# Mutating a nanobody against a YCII-related domain-containing protein

Target, a YCII-related domain-containing protein: MSTSAPQTPTKLIVLAAFVRDEEGELRPAFEPQECQSEIQAKHRAMLMASGGAYAGVLSWWREADLINGEFGEPVEIYRWGEVPEME

Starting nanobody, numbered sequentially rather than by an antibody scheme: QVQLVESGGGVVQPGRSLRLSCAASGFTSGVVFQGWYRQAPGKQRELVASIRINLGIINYADSVKGRFTISRDNSKNTMYLQMNSLKPEDTAVYYCARLGLSLSNPYGSPMYWGQGTQVTVSS

This is the structural model for those sequences.
Amino acid sequence: MSTSAPQTPTKLIVLAAFVRDEEGELRPAFEPQECQSEIQAKHRAMLMASGGAYAGVLSWWREADLINGEFGEPVEIYRWGEVPEME
Amino acid sequence: QVQLVESGGGVVQPGRSLRLSCAASGFTSGVVFQGWYRQAPGKQRELVASIRINLGIINYADSVKGRFTISRDNSKNTMYLQMNSLKPEDTAVYYCARLGLSLSNPYGSPMYWGQGTQVTVSS
């Protein structure tokens, strides 16, 4: 029987950016990036928003139970510009 | 359109090796996490190995450390699990899973799961 791992969930912190393609559709600018902290994610997102290369920027985190493959509700860290609608 | 297909399972004797593959297709963007899980009859599903893509962090369950190796082939959009020194307690259905982003849900998607491949280790 396995020894239990700590029950504290891992925080999954994500940074994404978007560009418009030649047909006018929003597309991910790159593979989403995981950040080590919310402060780092927000700082990077704000720099990307001010840099002019992207149409939109989004950062969020979720509690993650990677042992059971379960995730909590997303919590927004930063949003700027054109971000795809949820649903 | 999105599909994860496992292969490489089978019946082997203790001490032997198997290599599982998880081929992904139909994904348009953004993978954040990939993992191998297993579920033996009457037991809860458990994480075997995982990759946190951007951080480059790989984790293994204590019960498989030193015996199993997770890897990816970016050119084939395929993840692997090399399973060495197999034991009867490794008998389970093995699932691959992926957490990714889509434009319809930019706050992340649910985990996508494959259908599973059976691994049986017995004399």

All structures and binding outcomes here were computed predictions, not laboratory measurements.

## Asn105→Asp

Predicted engagement of the target by the Asn105→Asp variant persisted essentially unchanged. Both side chains at this CDR3 position only grazed target Met86, so the added charge probably had little to act on. The starting nanobody remained the baseline.

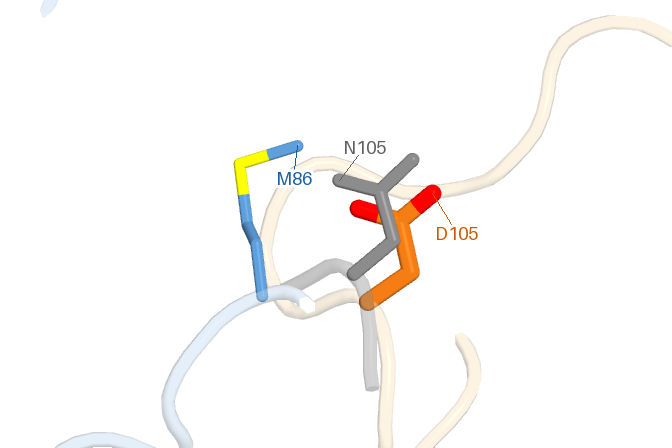
Asn105→Asp beside target Met86, with the old side chain in gray, the new one in orange and the target in blue. Each close-up shows one of several predicted models, with close polar atoms joined by dashes; only those that persist from model to model count as bonds in the text.

## Val32→Ile

The Val32→Ile variant's modelled binding paralleled the baseline's, and the mutation was not kept. In CDR1, valine lay against target Leu12 and Pro32, whereas isoleucine lay against target Val14 and Pro32. One hydrophobic contact had apparently been traded for another of similar worth.

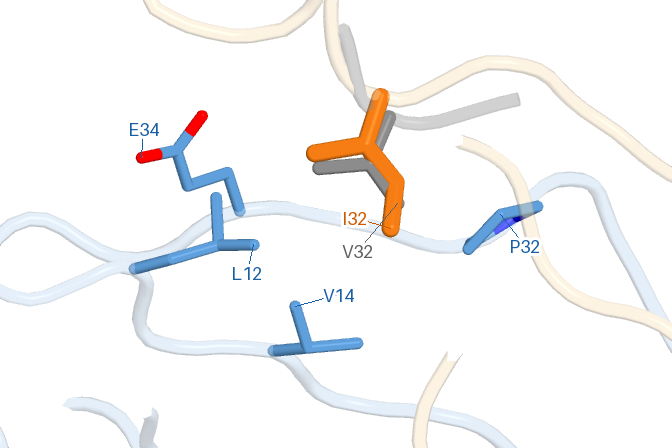
Val32→Ile with target Leu12, Val14, Pro32 and Glu34.

## Gly30→Met + Asn54→Gln + Leu55→Tyr

The computed affinity of the Gly30→Met + Asn54→Gln + Leu55→Tyr variant seemed lower than that of the baseline, which stood. In CDR1, Met30 gained packing against target Pro28 and Pro32. In CDR2, Gln54 kept its contact with target Gln33 but lost asparagine's hydrogen bonds to the target backbone at Pro32 and Glu34. Binder Tyr55 took over the bond to target Glu34. The gains may not have repaid the losses, although no single mutation could be blamed.

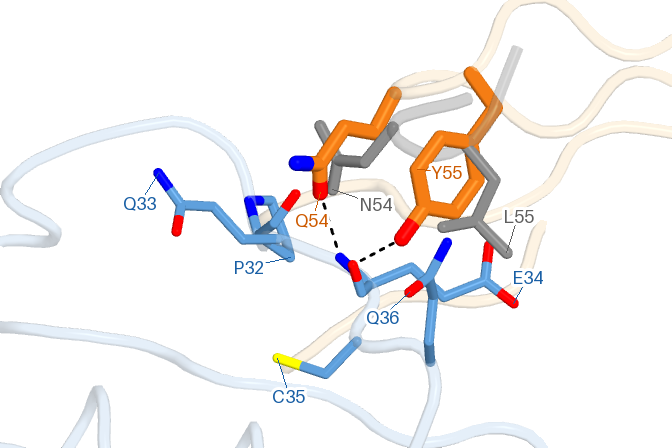
Asn54→Gln + Leu55→Tyr along target residues Pro32 to Gln36.

## Pro110→Lys

The modelled interface after Pro110→Lys was plausibly far more stable, and this design became the baseline. The CDR3 proline had made no steady contact, and lysine only brushed target Phe71, so direct contacts did not explain the gain.

Elsewhere, framework Tyr37 shifted its packing from target Gly69 to Leu66 and Ile67, and framework Arg45 gained a hydrogen bond to the backbone of target Ile67. Binder Val32 lost its packing. Proline restricts the backbone, so replacing it may have let CDR3 and the neighbouring framework settle differently.

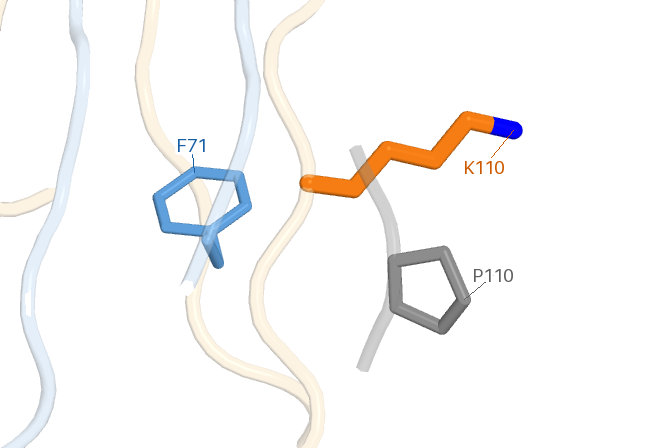
Pro110→Lys near target Phe71.

## Val31→Asp + Leu55→Asp + Lys110→Arg + Met111→Tyr

After Val31→Asp + Leu55→Asp + Lys110→Arg + Met111→Tyr, predicted affinity was far lower, and the design was discarded. It could not be placed reliably on the target, leaving only the old contacts to interpret. Binder Val31 had been near target Glu31, and binder Leu55 had rested on target Glu34, Cys35 and Gln36, so both aspartates risked charge repulsion. A rigid tyrosine might also have fitted poorly where binder Met111 had met target Gly69 and Phe71.

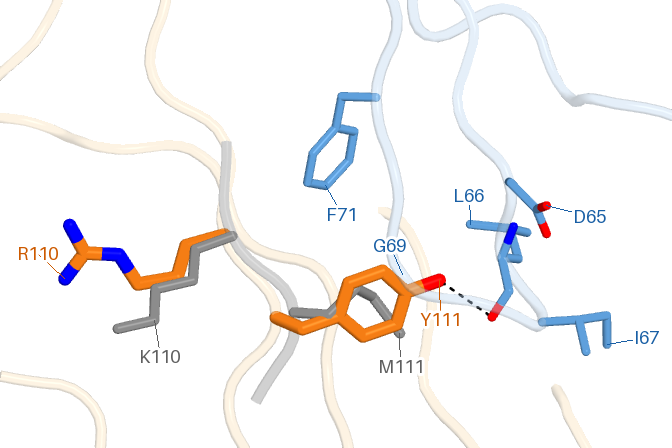
Lys110→Arg + Met111→Tyr with target Asp65, Leu66, Ile67, Gly69 and Phe71.

## Arg52→Lys + Ile57→Arg + Asn105→Asp + Ser109→Ala

The nanobody carrying Arg52→Lys + Ile57→Arg + Asn105→Asp + Ser109→Ala outperformed the baseline in predicted binding and replaced it. In CDR2, Lys52 preserved the salt bridge to target Glu34 and added packing against it, while Arg57 just reached target Gln36. In CDR3, Asp105 now rested on target Met86, and Ala109 stayed against target Phe71 while giving up serine's hydrogen bond to target Arg62. Asn105→Asp had been neutral alone on an earlier baseline, so the gain probably involved the other mutations or the changed context.

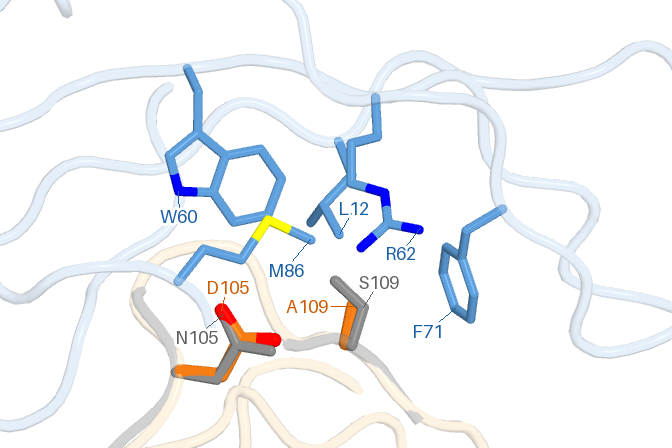
Asn105→Asp + Ser109→Ala with target Leu12, Trp60, Arg62, Phe71 and Met86.

## Phe33→Met + Leu55→Thr + Leu101→Val

Predicted engagement by the Phe33→Met + Leu55→Thr + Leu101→Val variant waned, and the baseline was retained. Each CDR lost packing: Met33 scarcely reached target Leu66, Thr55 kept only a faint contact with target Gln36, and Val101 held target Pro32 but lost target Val14. Framework Tyr37 also lost its hydrogen bond and packing with target Leu66. Together, the smaller side chains probably filled the interface less well.

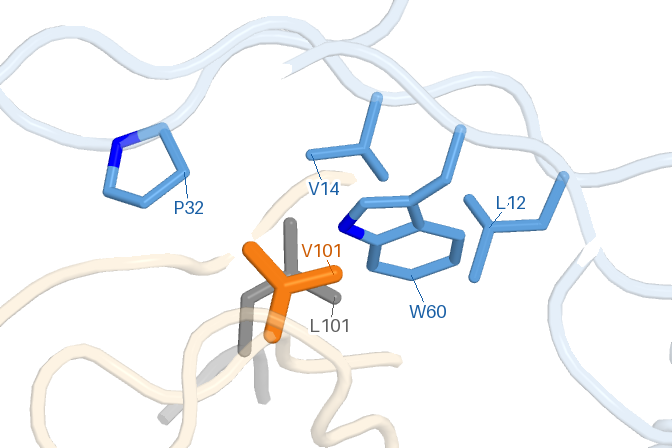
Leu101→Val among target Leu12, Val14, Pro32 and Trp60.

## Lys52→Thr

The Lys52→Thr variant underperformed the baseline in modelled binding, so lysine stayed. Short, neutral threonine lost the salt bridge to target Glu34 and found no steady partner. Nearby, binder Asn54 lost its hydrogen bond to that glutamate's backbone, and binder Leu55 lost contact with target Cys35. This single mutation suggested that a long, positive side chain helped anchor CDR2.

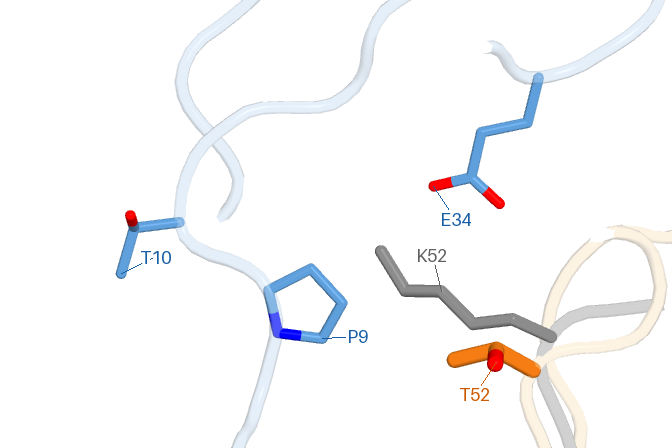
Lys52→Thr with target Pro9, Thr10 and Glu34.

## Ile53→Val

Seemingly, the Ile53→Val variant's predicted affinity was about the same as the baseline's. Neither side chain at this CDR2 position made steady contact with the target, which probably explained why removing one carbon mattered so little. Isoleucine was retained.

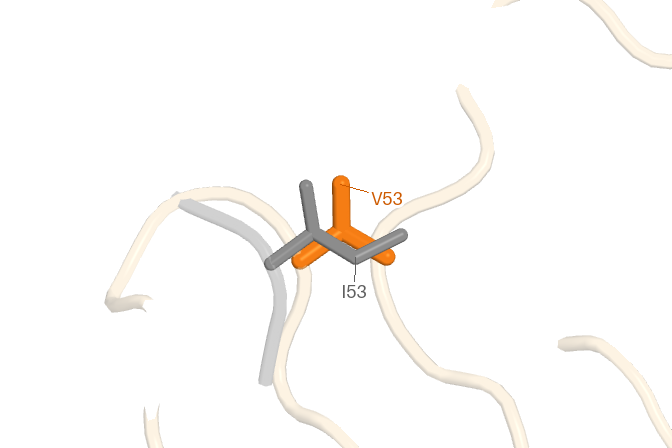
Ile53→Val, with no target residue close enough to be drawn.

## Ala109→Asp

The computed interface after Ala109→Asp was plausibly far less stable, and alanine was kept. Aspartate formed a salt bridge with target Arg62 but gave up the packing against target Phe71. Farther away, binder Asn54, Leu55 and Leu101 lost contacts with target Glu34, Cys35 and Val14, respectively. Stripping water from a carboxylate beside an aromatic surface may have cost more than the ion pair returned.

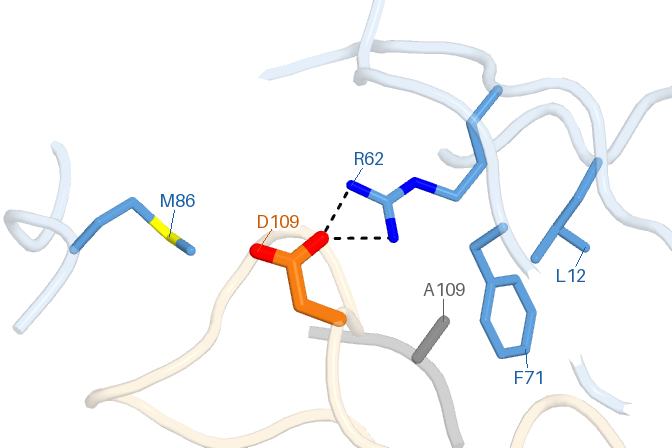
Ala109→Asp with target Leu12, Arg62, Phe71 and Met86.

## Leu99→Val + Asp105→Tyr + Tyr107→Trp

After Leu99→Val + Asp105→Tyr + Tyr107→Trp, expected affinity was lower, and none of these CDR3 mutations was kept. Val99 still met target Phe71 but no longer reached target Leu12, while Tyr105 added contact with target Glu87. Trp107 kept tyrosine's packing and extended it to target Met86, but lost the hydrogen bond to target Arg79. The extra aromatic surface apparently did not make up for the losses.

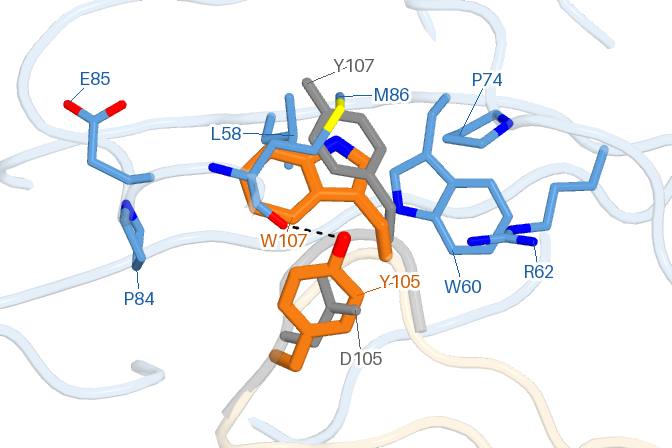
Asp105→Tyr + Tyr107→Trp with target Leu58, Trp60, Arg62, Pro74 and Pro84 to Met86.

## Lys52→Arg + Asn54→Asp + Leu101→Phe + Ala109→Gly

The nanobody carrying Lys52→Arg + Asn54→Asp + Leu101→Phe + Ala109→Gly fell far short of the baseline in predicted binding and was set aside. Binder Arg52 and Asp54 kept their positions' bonds to target Glu34, and binder Phe101 added contact with target Trp60. However, binder Gly109 lost the packing against target Phe71, and binder Pro106 parted from target Val83 and Pro84. Glycine may have loosened CDR3, or the new aspartate may have been strained by the nearby glutamate's charge; these effects could not be separated.

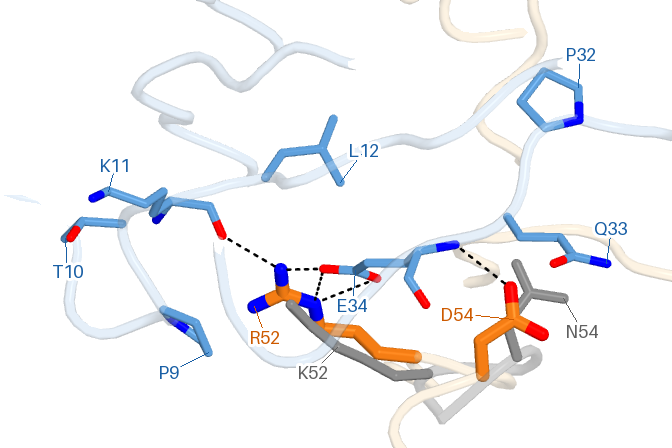
Lys52→Arg + Asn54→Asp with target Pro9 to Leu12 and Pro32 to Glu34.

## Met111→Asp

Modelled engagement by the Met111→Asp variant waned sharply, and the baseline stood. The CDR3 methionine had covered target Leu66 and Gly69. Aspartate instead met target Phe71 and formed a salt bridge with target Arg62. As at binder position 109, pairing with this arginine appeared to be a poor exchange for nonpolar packing.

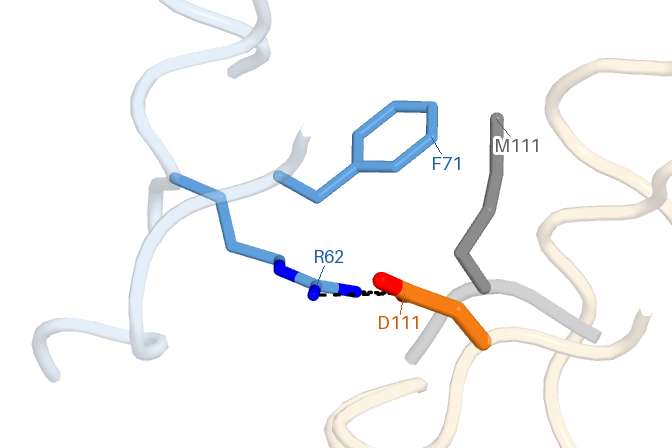
Met111→Asp near target Arg62 and Phe71, with the old binder laid onto the new pose.

## Phe33→Leu + Leu55→Arg + Leu101→Tyr + Lys110→Asp

The Phe33→Leu + Leu55→Arg + Leu101→Tyr + Lys110→Asp variant's predicted binding fell far below the baseline's, and it was dropped. Binder Leu33 still met target Leu66, and binder Tyr101 added target Trp60, but binder Arg55 lost the packing against target Glu34 and Cys35. Binder Asp110, like lysine, only grazed target Phe71. These modest changes did not readily explain so large a loss, though reversing the charge at position 110 against an acidic target may have contributed.

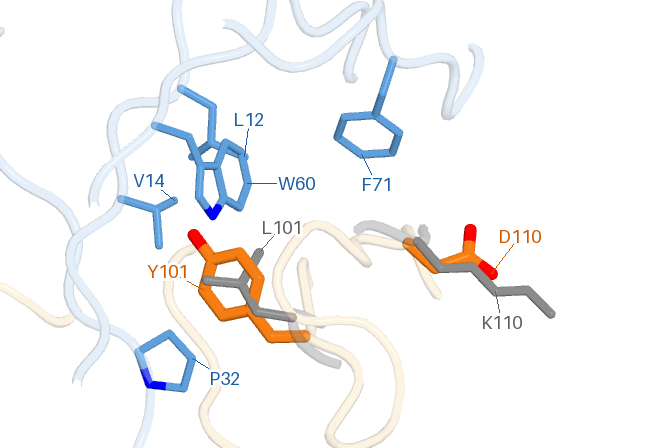
Leu101→Tyr + Lys110→Asp with target Leu12, Val14, Pro32, Trp60 and Phe71.

## Asn54→His + Ser102→Val + Asp105→Phe + Lys110→Tyr

The computed affinity of the Asn54→His + Ser102→Val + Asp105→Phe + Lys110→Tyr variant appeared lower than that of the baseline, which was retained. Binder His54 lost the hydrogen bond to the backbone of target Glu34, while binder positions 102 and 110 remained peripheral. Binder Phe105 made backbone hydrogen bonds with target Pro84 and Met86, but its neighbour Pro106 lost its bond to target Trp60 and its packing against target Val83 and Pro84. The new CDR3 contacts may have displaced more useful ones.

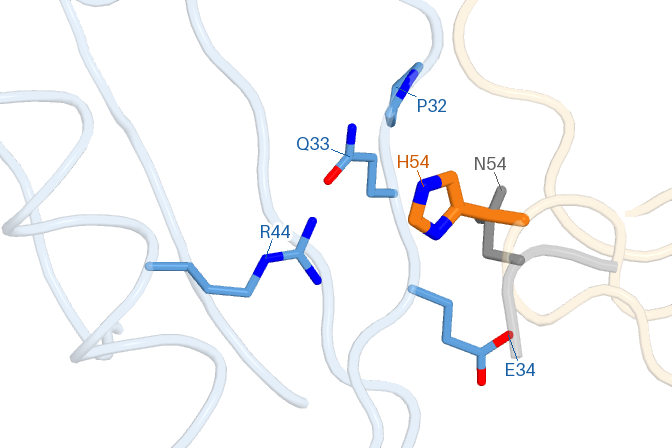
Asn54→His with target Pro32, Gln33, Glu34 and Arg44.

## Gly30→Thr + Val32→Ile + Asn54→Gln

The modelled interface after Gly30→Thr + Val32→Ile + Asn54→Gln was plausibly more stable, making this design the baseline. In CDR1, glancing contacts gave way to packing, with Thr30 against target Glu31 and Ile32 against target Glu34. In CDR2, Gln54 kept the hydrogen bond to the target backbone at Glu34 and added one at Pro32.

No single mutation could take the credit. Val32→Ile had earlier been neutral, and binder Gln54 had made neither bond when accompanied by Met30 and Tyr55, so their value probably depended on the surrounding residues.

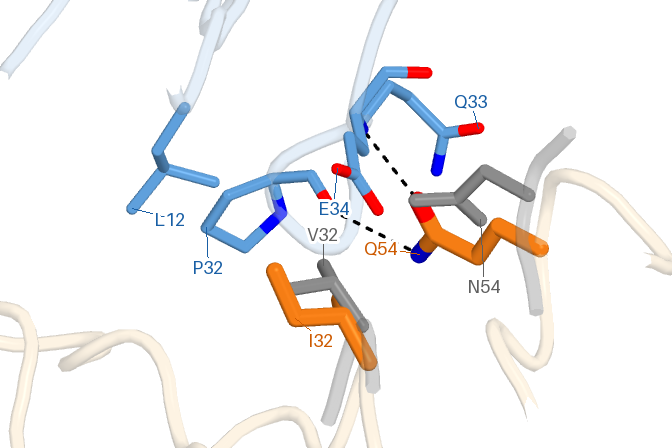
Val32→Ile + Asn54→Gln with target Leu12, Pro32, Gln33 and Glu34.

## Tyr107→Asn

After Tyr107→Asn, predicted affinity was lower, and tyrosine was kept. Asparagine preserved the backbone hydrogen bond to target Arg62 and the contact with target Pro74. It lost the packing against target Leu58 and Trp60 and the hydrogen bond to target Arg79, while binder Ala109 came away from target Phe71. Tyrosine probably suited this site because its ring covered the nonpolar strand residues while its hydroxyl reached a polar partner.

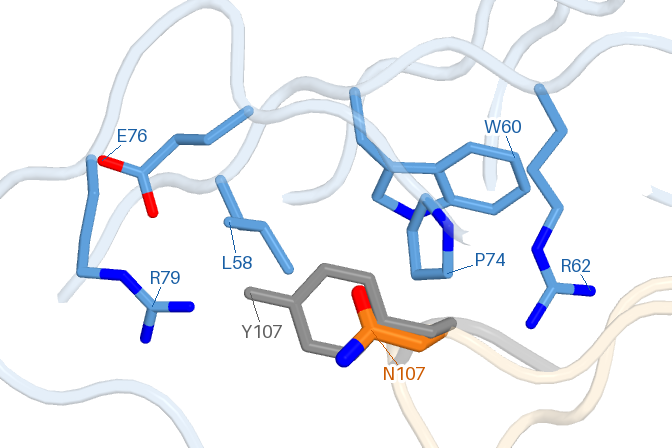
Tyr107→Asn with target Leu58, Trp60, Arg62, Pro74, Glu76 and Arg79.

## The final design and what the predictions favored

The best design combined Gly30→Thr + Val32→Ile + Arg52→Lys + Asn54→Gln + Ile57→Arg + Asn105→Asp + Ser109→Ala + Pro110→Lys. It was predicted to bind far better than the starting nanobody, through a confidently modelled interface.

Final sequence: QVQLVESGGGVVQPGRSLRLSCAASGFTSTVIFQGWYRQAPGKQRELVASIKIQLGRINYADSVKGRFTISRDNSKNTMYLQMNSLKPEDTAVYYCARLGLSLSDPYGAKMYWGQGTQVTVSS

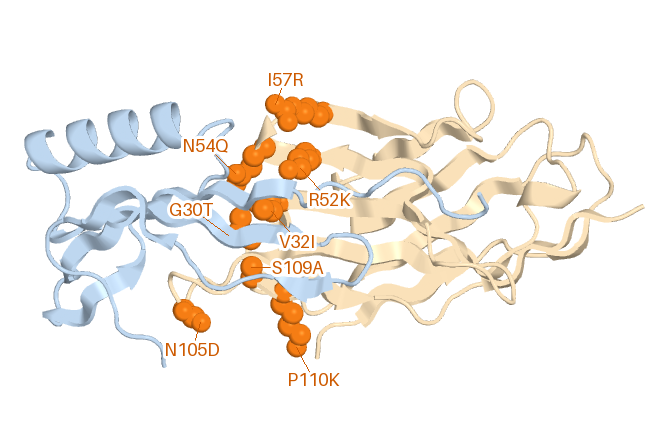
The final complex, with the target in pale blue, the binder in pale orange and side chains that differ from the start as orange spheres.

Along target Glu31 to Gln36, the predictions favored a positive side chain at binder position 52 to pair with target Glu34, and a neutral amide at 54 to bond with the target backbone. Binder Thr30, Ile32, Leu55 and Leu101 supplied the surrounding packing.

On the target's nonpolar surfaces, they favored binder Pro106 and Tyr107 around target Leu58 and Trp60, with the tyrosine also bonding to target Arg79. Target Phe71 was met by a leucine at binder position 99 and a small alanine at 109. Binder Phe33, Tyr37, Met111 and Trp113 covered target Leu66 to Gly69. Lysine was strongly preferred to proline at binder position 110, despite making little contact.

The clearest changes to avoid were aspartate at binder position 109 or 111, even with a salt bridge to target Arg62, and short polar replacements for binder Lys52 or Tyr107. Designs that replaced binder Leu55 or Leu101 also consistently fared worse in the predictions, although those mutations were never tested alone.